The target is the Mll5951 protein from Alphaproteobacteria: MIETLESNHPSAYSLTMPFARKLILHVPVSDETLLDGFVEQCLNDGVSLVAVVGPGCARVEDIIDEIVVGDGSDETRFISTTSHPDEPFEDVLNMARAWEFERGDPVEEVRL

Our starting design is a 63-residue minibinder: QNTNKEFFIEIMKEIFSYLSKIGEGNDEEIEEILEALLESDSIPEFIKKVLKQVLLIVRRRMQ

Co-folded model of the target and the binder:
Amino acid sequence: MIETLESNHPSAYSLTMPFARKLILHVPVSDETLLDGFVEQCLNDGVSLVAVVGPGCARVEDIIDEIVVGDGSDETRFISTTSHPDEPFEDVLNMARAWEFERGDPVEEVRL
Amino acid sequence: QNTNKEFFIEIMKEIFSYLSKIGEGNDEEIEEILEALLESDSIPEFIKKVLKQVLLIVRRRMQ
């Protein structure tokens, strides 16, 4: 008998899992003040690519880049970013899968 | 795998060090050089992403 485990309580309060090394971030974001925490988690988790998709993605990419740099004193802070305002999602996903330095790592979608 | 991220960090450090020597500590000249490179059509987008990060660092130093 195979026990089917079904949670009766959605895991909205689950422990935060580390991000995959390659992310697709969907815009618009609900609150741009969430971007600070998002970027710091990305840096802590070893994220190497954040591909931003949707309307206004270039502005969000710029905000992410500024947070990554911070006060400029820590040159070990680095995340590659791209923005994709009008590309079909499958094309962005294929680009992320083929990302030269992390080919084979999974791609995770994020909505803030 | 994180070695690839470390590779980009080392390239960024080398670019920053080189531009600092050329500008002789003149961050405004370094900023102008970086801005001109970012406007160039002959620089691959991958390299422009590194140059943009260096530019942001330089701008932070000017504040």

The site on the target has an acidic helix carrying Asp62, Asp65 and the nonpolar Val69, followed by a loop that presents Glu75, Thr76 and Phe78. The binder meets it with two helices. From helix 1, Phe8, Ile9 and Met12 gather around target Phe78, while Lys5 hydrogen-bonds to the target backbone. From helix 3, Lys52 pairs with the two aspartates, and Leu56 and Ile57 cover target Val69.

All the structures and binding effects we will discuss are inferred by computation, not observed. Each trial mutates the best design so far, which we call the baseline.

## Trial 1: Positions 1 and 53

For Gln1Asp + Gln53Ile, the computed result is essentially unaltered binding. The binder's first residue only grazes target Glu102, so it has little to lose. In helix 3, Gln53 hydrogen-bonds to target Asp65 and rests on Phe78, whereas isoleucine simply leans on Asp65. Binder Lys5 also drops a hydrogen bond. These losses apparently cost little, and we keep the starting design.

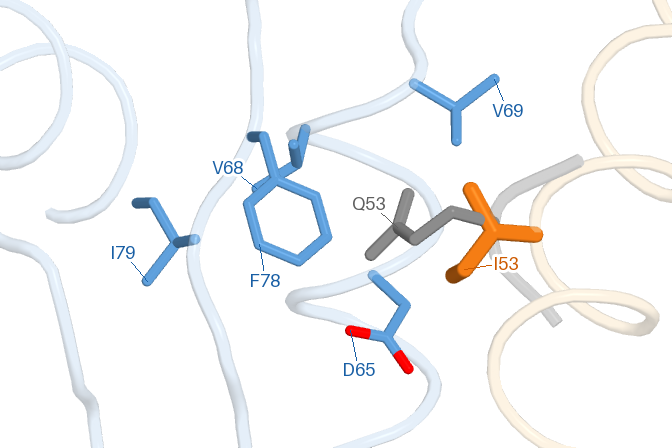
Gln53Ile near target Asp65 and Phe78, with the old side chain in gray, the new one in orange and target residues in blue. Only one of the repeated predictions is pictured each time, with dashes for its possible hydrogen bonds; the description keeps to bonds found in a majority of the models.

## Trial 2: Position 2

If we make Asn2Met, binding is predicted to be comparable. Asn2, in the binder's opening loop, has no lasting contact with the target. The variant cannot be placed reliably, so we cannot say what methionine does. The baseline stays.

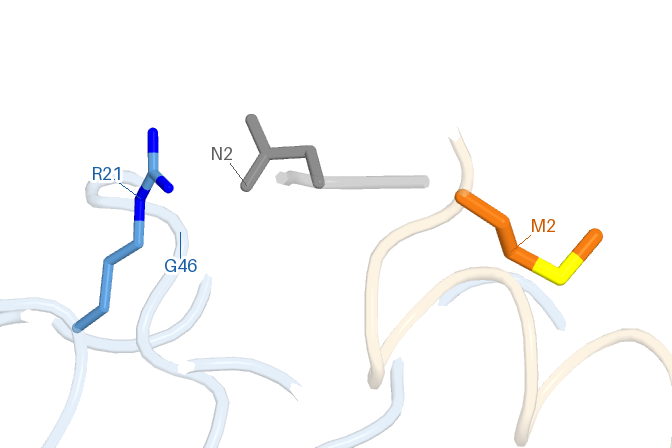
Asn2Met, overlaid on the earlier design's pose, near target Arg21 and Gly46.

## Trial 3: Positions 5 and 16

With Lys5Leu + Phe16Glu applied, modelled binding is reduced. Both sit in helix 1, where Lys5 bonds to the backbone of target Val47 and Phe78, and Phe16 brushes target Glu75. The new pose is uncertain, but leucine's side chain cannot make those bonds, and glutamate may be repelled by Glu75. We carry neither forward.

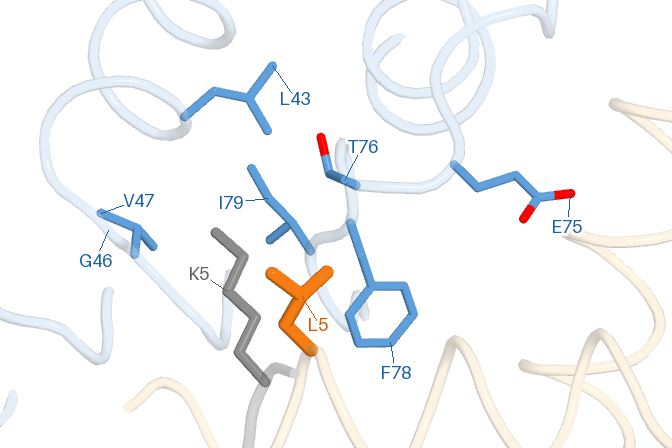
Lys5Leu among target Leu43, Val47, Thr76 and Phe78.

## Trial 4: Positions 4 and 12

Following Asn4Ser + Met12Gln, this binder is expected to bind the target more tightly. Early in helix 1, Asn4 hardly reaches target Glu102. The smaller serine hydrogen-bonds to target Ser48 and Glu102, sits against Phe101, and adds a backbone hydrogen bond to Glu102. Further along, Met12 lies against target Glu75 and Phe78, while its replacement offers an amide that bonds to the backbone of Glu75.

Binder Lys5 and Gln53 each give up a hydrogen bond, and Lys13 leaves target Glu75, but the new polar contacts seem to outweigh this. We cannot divide the credit, and both mutations enter the baseline.

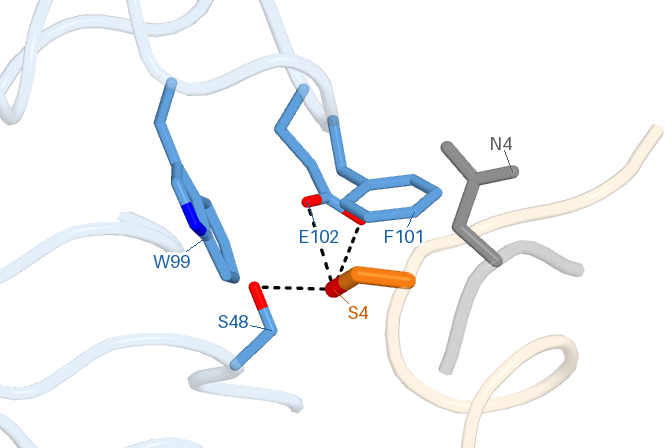
Asn4Ser beside target Ser48, Trp99, Phe101 and Glu102.

## Trial 5: Positions 4 and 7

In the prediction, the Ser4Arg + Phe7Leu variant seems to bind far less strongly than the baseline. No dependable pose emerges, so we reason from the old contacts. Arginine is probably too long to reproduce serine's close hydrogen bonds, and leucine removes the aromatic ring that binder Phe7, a helical turn away, lays against target Phe101. We discard the pair.

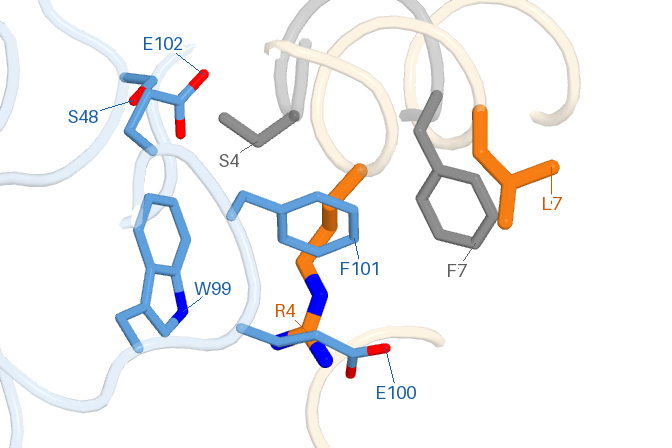
Ser4Arg + Phe7Leu, overlaid on the earlier design's pose, with target Ser48, Phe101 and Glu102.

## Trial 6: Positions 3 and 56

The computation for Thr3Lys + Leu56Asn gives weaker binding. Thr3, in the binder's opening loop, only skims the target, but Leu56 in helix 3 presses against target Asp65 and Val69. Although the variant's placement is unclear, polar asparagine is plausibly a poor partner for valine. The lysine may contribute too, and the baseline stands.

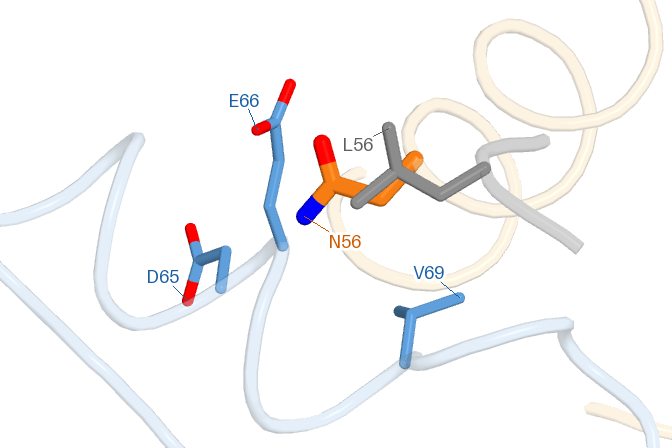
Leu56Asn facing target Asp65, Glu66 and Val69.

## Trial 7: Positions 5 and 16

If Lys5Trp + Phe16Lys is made, binding is expected to be much poorer. In this baseline, binder Lys5 lightly touches target Leu43, Thr76 and Phe78, and binder Phe16 rests on target Glu75. A bulky, rigid tryptophan may not fit, or the phenylalanine ring may be missed. Without a trustworthy pose these remain guesses, and we keep neither mutation.

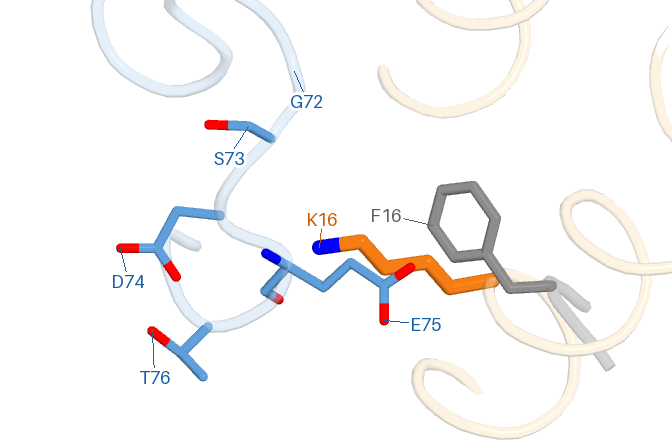
Phe16Lys, overlaid on the earlier design's pose, by the target loop from Gly72 to Thr76.

## Trial 8: Position 2

With Asn2Met applied to the present baseline, predicted binding is maintained. Where asparagine has no steady partner, methionine just brushes target Phe101. That is probably too little burial for a hydrophobic side chain to pay off, so Asn2 stays.

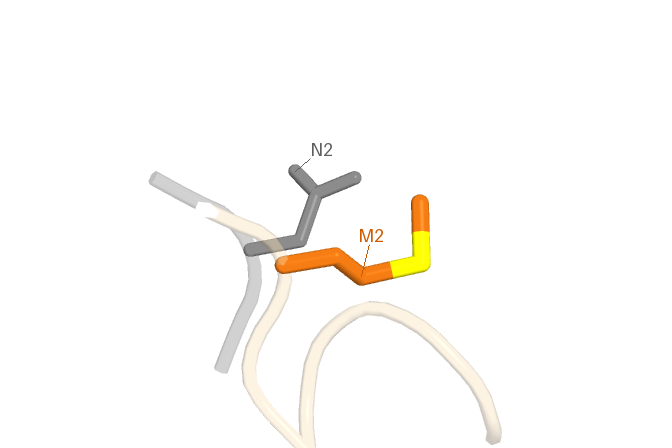
Asn2Met, with no target residue near enough to draw.

## Trial 9: Positions 4 and 7

Following Ser4Arg + Phe7Ile, the binder is predicted to hold the target far less tightly. The hydrogen bonds of binder Ser4 and the contact of Phe7 with target Phe101 are again at stake, and again no clear pose appears. Arginine is common to this trial and trial 5, but so is loss of the aromatic ring, so we cannot blame either alone. The baseline is unchanged.

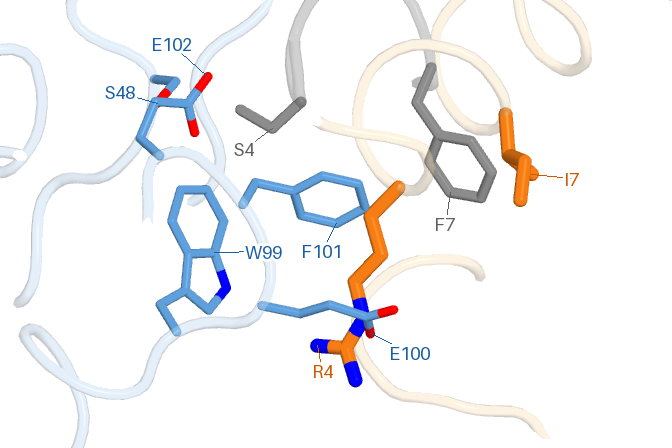
Ser4Arg + Phe7Ile, overlaid on the earlier design's pose, with target Ser48, Phe101 and Glu102.

## Trial 10: Position 5

As modelled, the Lys5Arg variant appears to bind more strongly than the baseline. Lysine is only loosely engaged here. Arginine hydrogen-bonds to the backbone of target Leu43 and Phe78 and lies against Ser48 and Phe78. Next door, binder Ser4 trades a hydrogen bond with target Ser48 for one with Trp99.

Notice that the charge is the same. The gain likely comes from arginine's broad, flat guanidinium group, which can bridge separate backbone carbonyls. Arg5 joins the baseline.

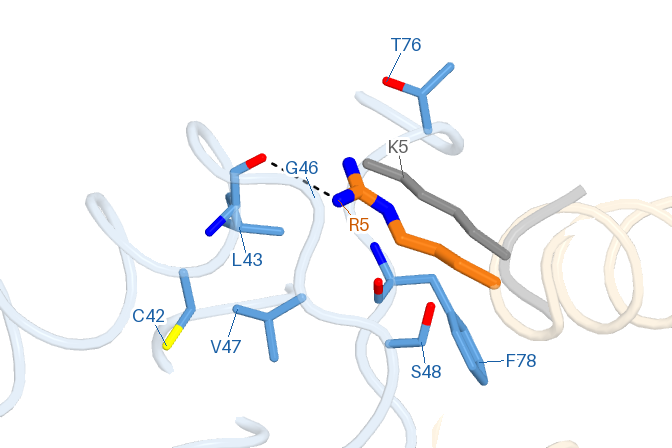
Lys5Arg among target Leu43, Gly46, Ser48 and Phe78.

## Trial 11: Positions 9 and 60

For Ile9Arg + Arg60Val, we compute weaker binding. In helix 1, Ile9 touches target Thr76 and Phe78, while arginine touches Glu75 and Thr76 without forming a salt bridge. In helix 3, valine keeps Arg60's contact with target Asp71 but loses its hydrogen bond to the Gly70 backbone.

Binder Ile57 and Arg61 also lose contacts with that loop. Salt bridges regained by binder Lys52 apparently do not make up for the looser grip, and we drop both mutations.

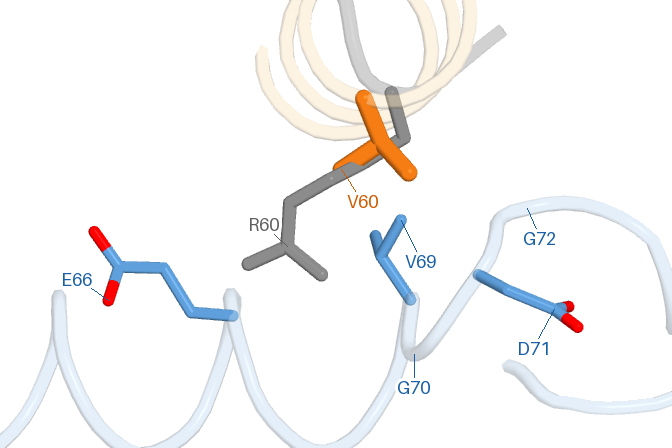
Arg60Val near target Glu66, Gly70 and Asp71.

## Trial 12: Positions 3 and 53

If we make Thr3Met + Gln53Trp, the prediction is poorer binding. Binder position 3 remains marginal. At position 53, tryptophan extends glutamine's contact with target Phe78 to Asp65, Val68 and Val69, and binder Lys49 gains polar contacts. But the binder shifts, and Ser4 loses its hydrogen bonds to target Trp99 and Glu102. More packing in one place seems to cost an anchor in another, so the baseline stays.

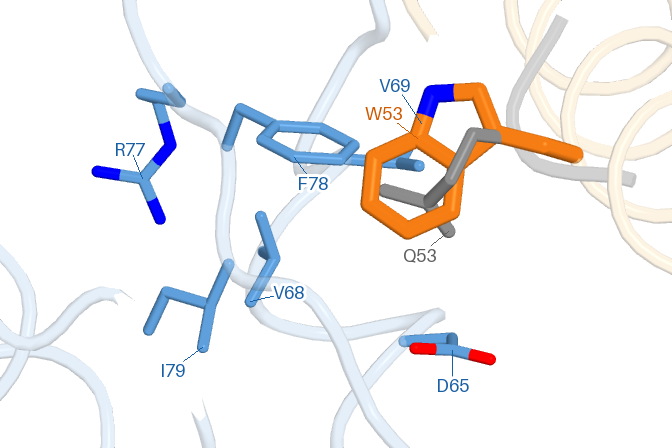
Gln53Trp against target Asp65, Val68, Val69 and Phe78.

## Trial 13: Positions 13 and 20

With Lys13Ile + Ser20Lys applied, computed binding is greatly enhanced. Neither of the old helix 1 residues has a steady partner in the baseline. Now Ile13 grazes target Glu75 and Thr76, and the long, positive Lys20 forms a salt bridge with Glu75. Binder Thr3, Ser4 and Arg5 also settle against target Arg21, Glu100 and Gly46, respectively.

The salt bridge is an appealing explanation, but neither mutation is tested alone. Both go into the baseline.

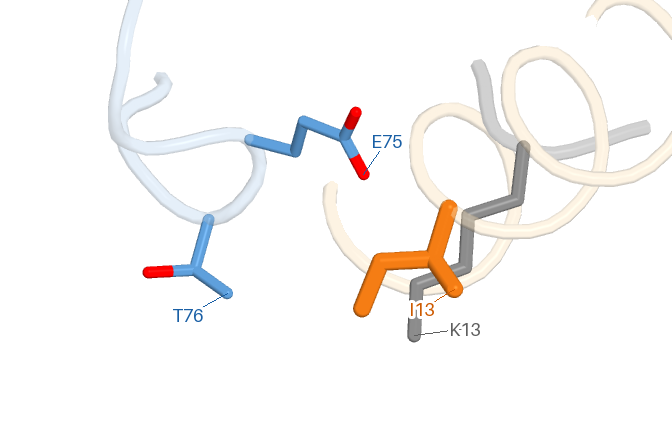
Lys13Ile beside target Glu75 and Thr76.

## Trial 14: Positions 12 and 16

Following Gln12Met + Phe16Leu, we expect the binder to bind much less tightly. Binder Gln12 by now hydrogen-bonds to the backbone of target Glu75 and Arg77, and methionine offers only packing against Glu75 and Phe78. Leucine, like Phe16, still touches target Glu75. Binder Arg5 gains a contact, while Ser4, Ile57 and Arg61 lose some. Suspicion falls on the missing amide, though two things have changed. We keep neither.

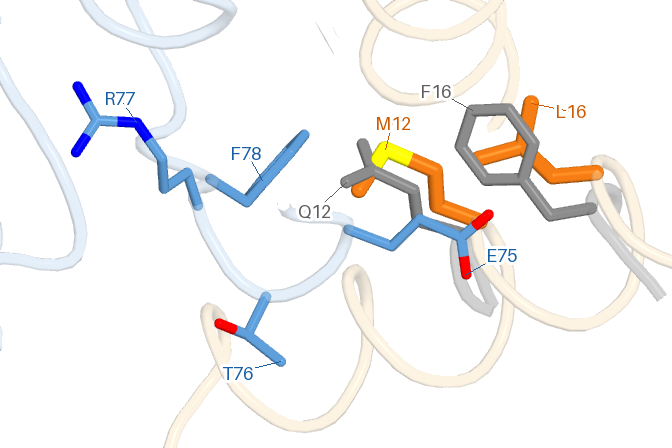
Gln12Met + Phe16Leu along target Glu75, Thr76, Arg77 and Phe78.

## Trial 15: Position 49

By computation, the Lys49Val variant seems to bind far less strongly than the baseline. From helix 3, Lys49 reaches a target strand and bonds to the backbone of Thr81. The short, nonpolar valine merely rests on target Ser80. Binder Lys52 picks up bonds to target Thr81 and Glu61, but binder Arg5 and Gln12 lose hydrogen bonds, suggesting a disturbance across the interface. Lys49 stays.

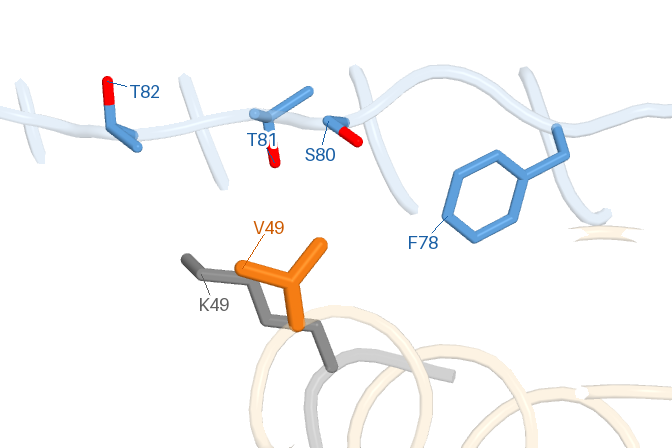
Lys49Val near target Phe78, Ser80, Thr81 and Thr82.

## Trial 16: Position 12

For Gln12Met alone, the computed outcome is much weaker binding. Once again, hydrogen bonds to the backbone of target Glu75 and Arg77 give way to packing against Glu75 and Phe78, and binder Ser4 loses touch with target Glu100. So this mutation is enough for a large loss even with binder Phe16 intact, probably because the loop's backbone needs a polar partner. We retain Gln12.

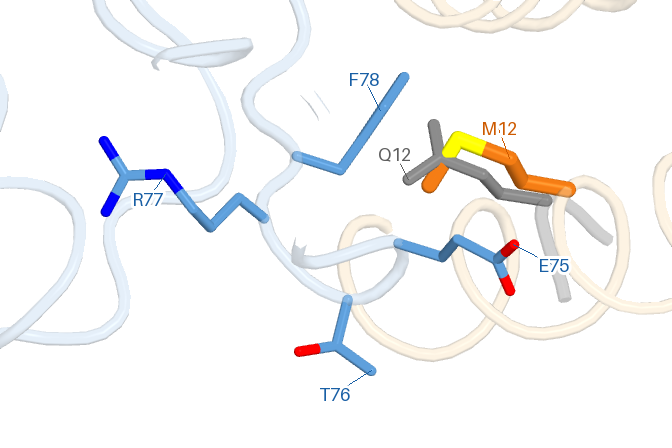
Gln12Met beside target Glu75, Arg77 and Phe78.

## The resulting design

The best design overall comes from trial 13. It carries Asn4Ser + Lys5Arg + Met12Gln + Lys13Ile + Ser20Lys, has a confidently modelled interface, and is predicted to bind far better than the start.

Here is its sequence: QNTSREFFIEIQIEIFSYLKKIGEGNDEEIEEILEALLESDSIPEFIKKVLKQVLLIVRRRMQ

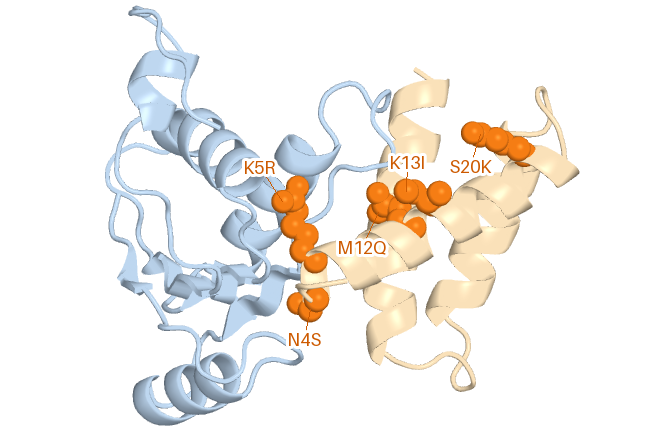
The whole final complex, with the target in pale blue, the binder in pale orange and side chains that differ from the start as orange spheres.

So what does this target want? The predictions favor side chains that hydrogen-bond to its exposed backbone. The clearest evidence, from single mutations, supports arginine at binder position 5, glutamine at 12 and lysine at 49. Paired mutations also point to a small polar serine at 4 near target Glu102, arginine at 60 near target Gly70, and isoleucine at 13 together with lysine at 20 near target Glu75.

Around these, the modelled interface keeps aromatic rings at binder positions 7, 8 and 16, against target Phe101, Phe78 and Glu75, respectively. Aliphatic side chains at 9, 56 and 57 cover target Thr76 and Val69, and positive charges at 52 and 61 meet the acidic surface.

The predictions disfavor swapping the backbone-binding side chains for hydrophobic ones, combining arginine at 4 with loss of the ring at 7, and adding bulk that may shift the binder off its hydrogen bonds.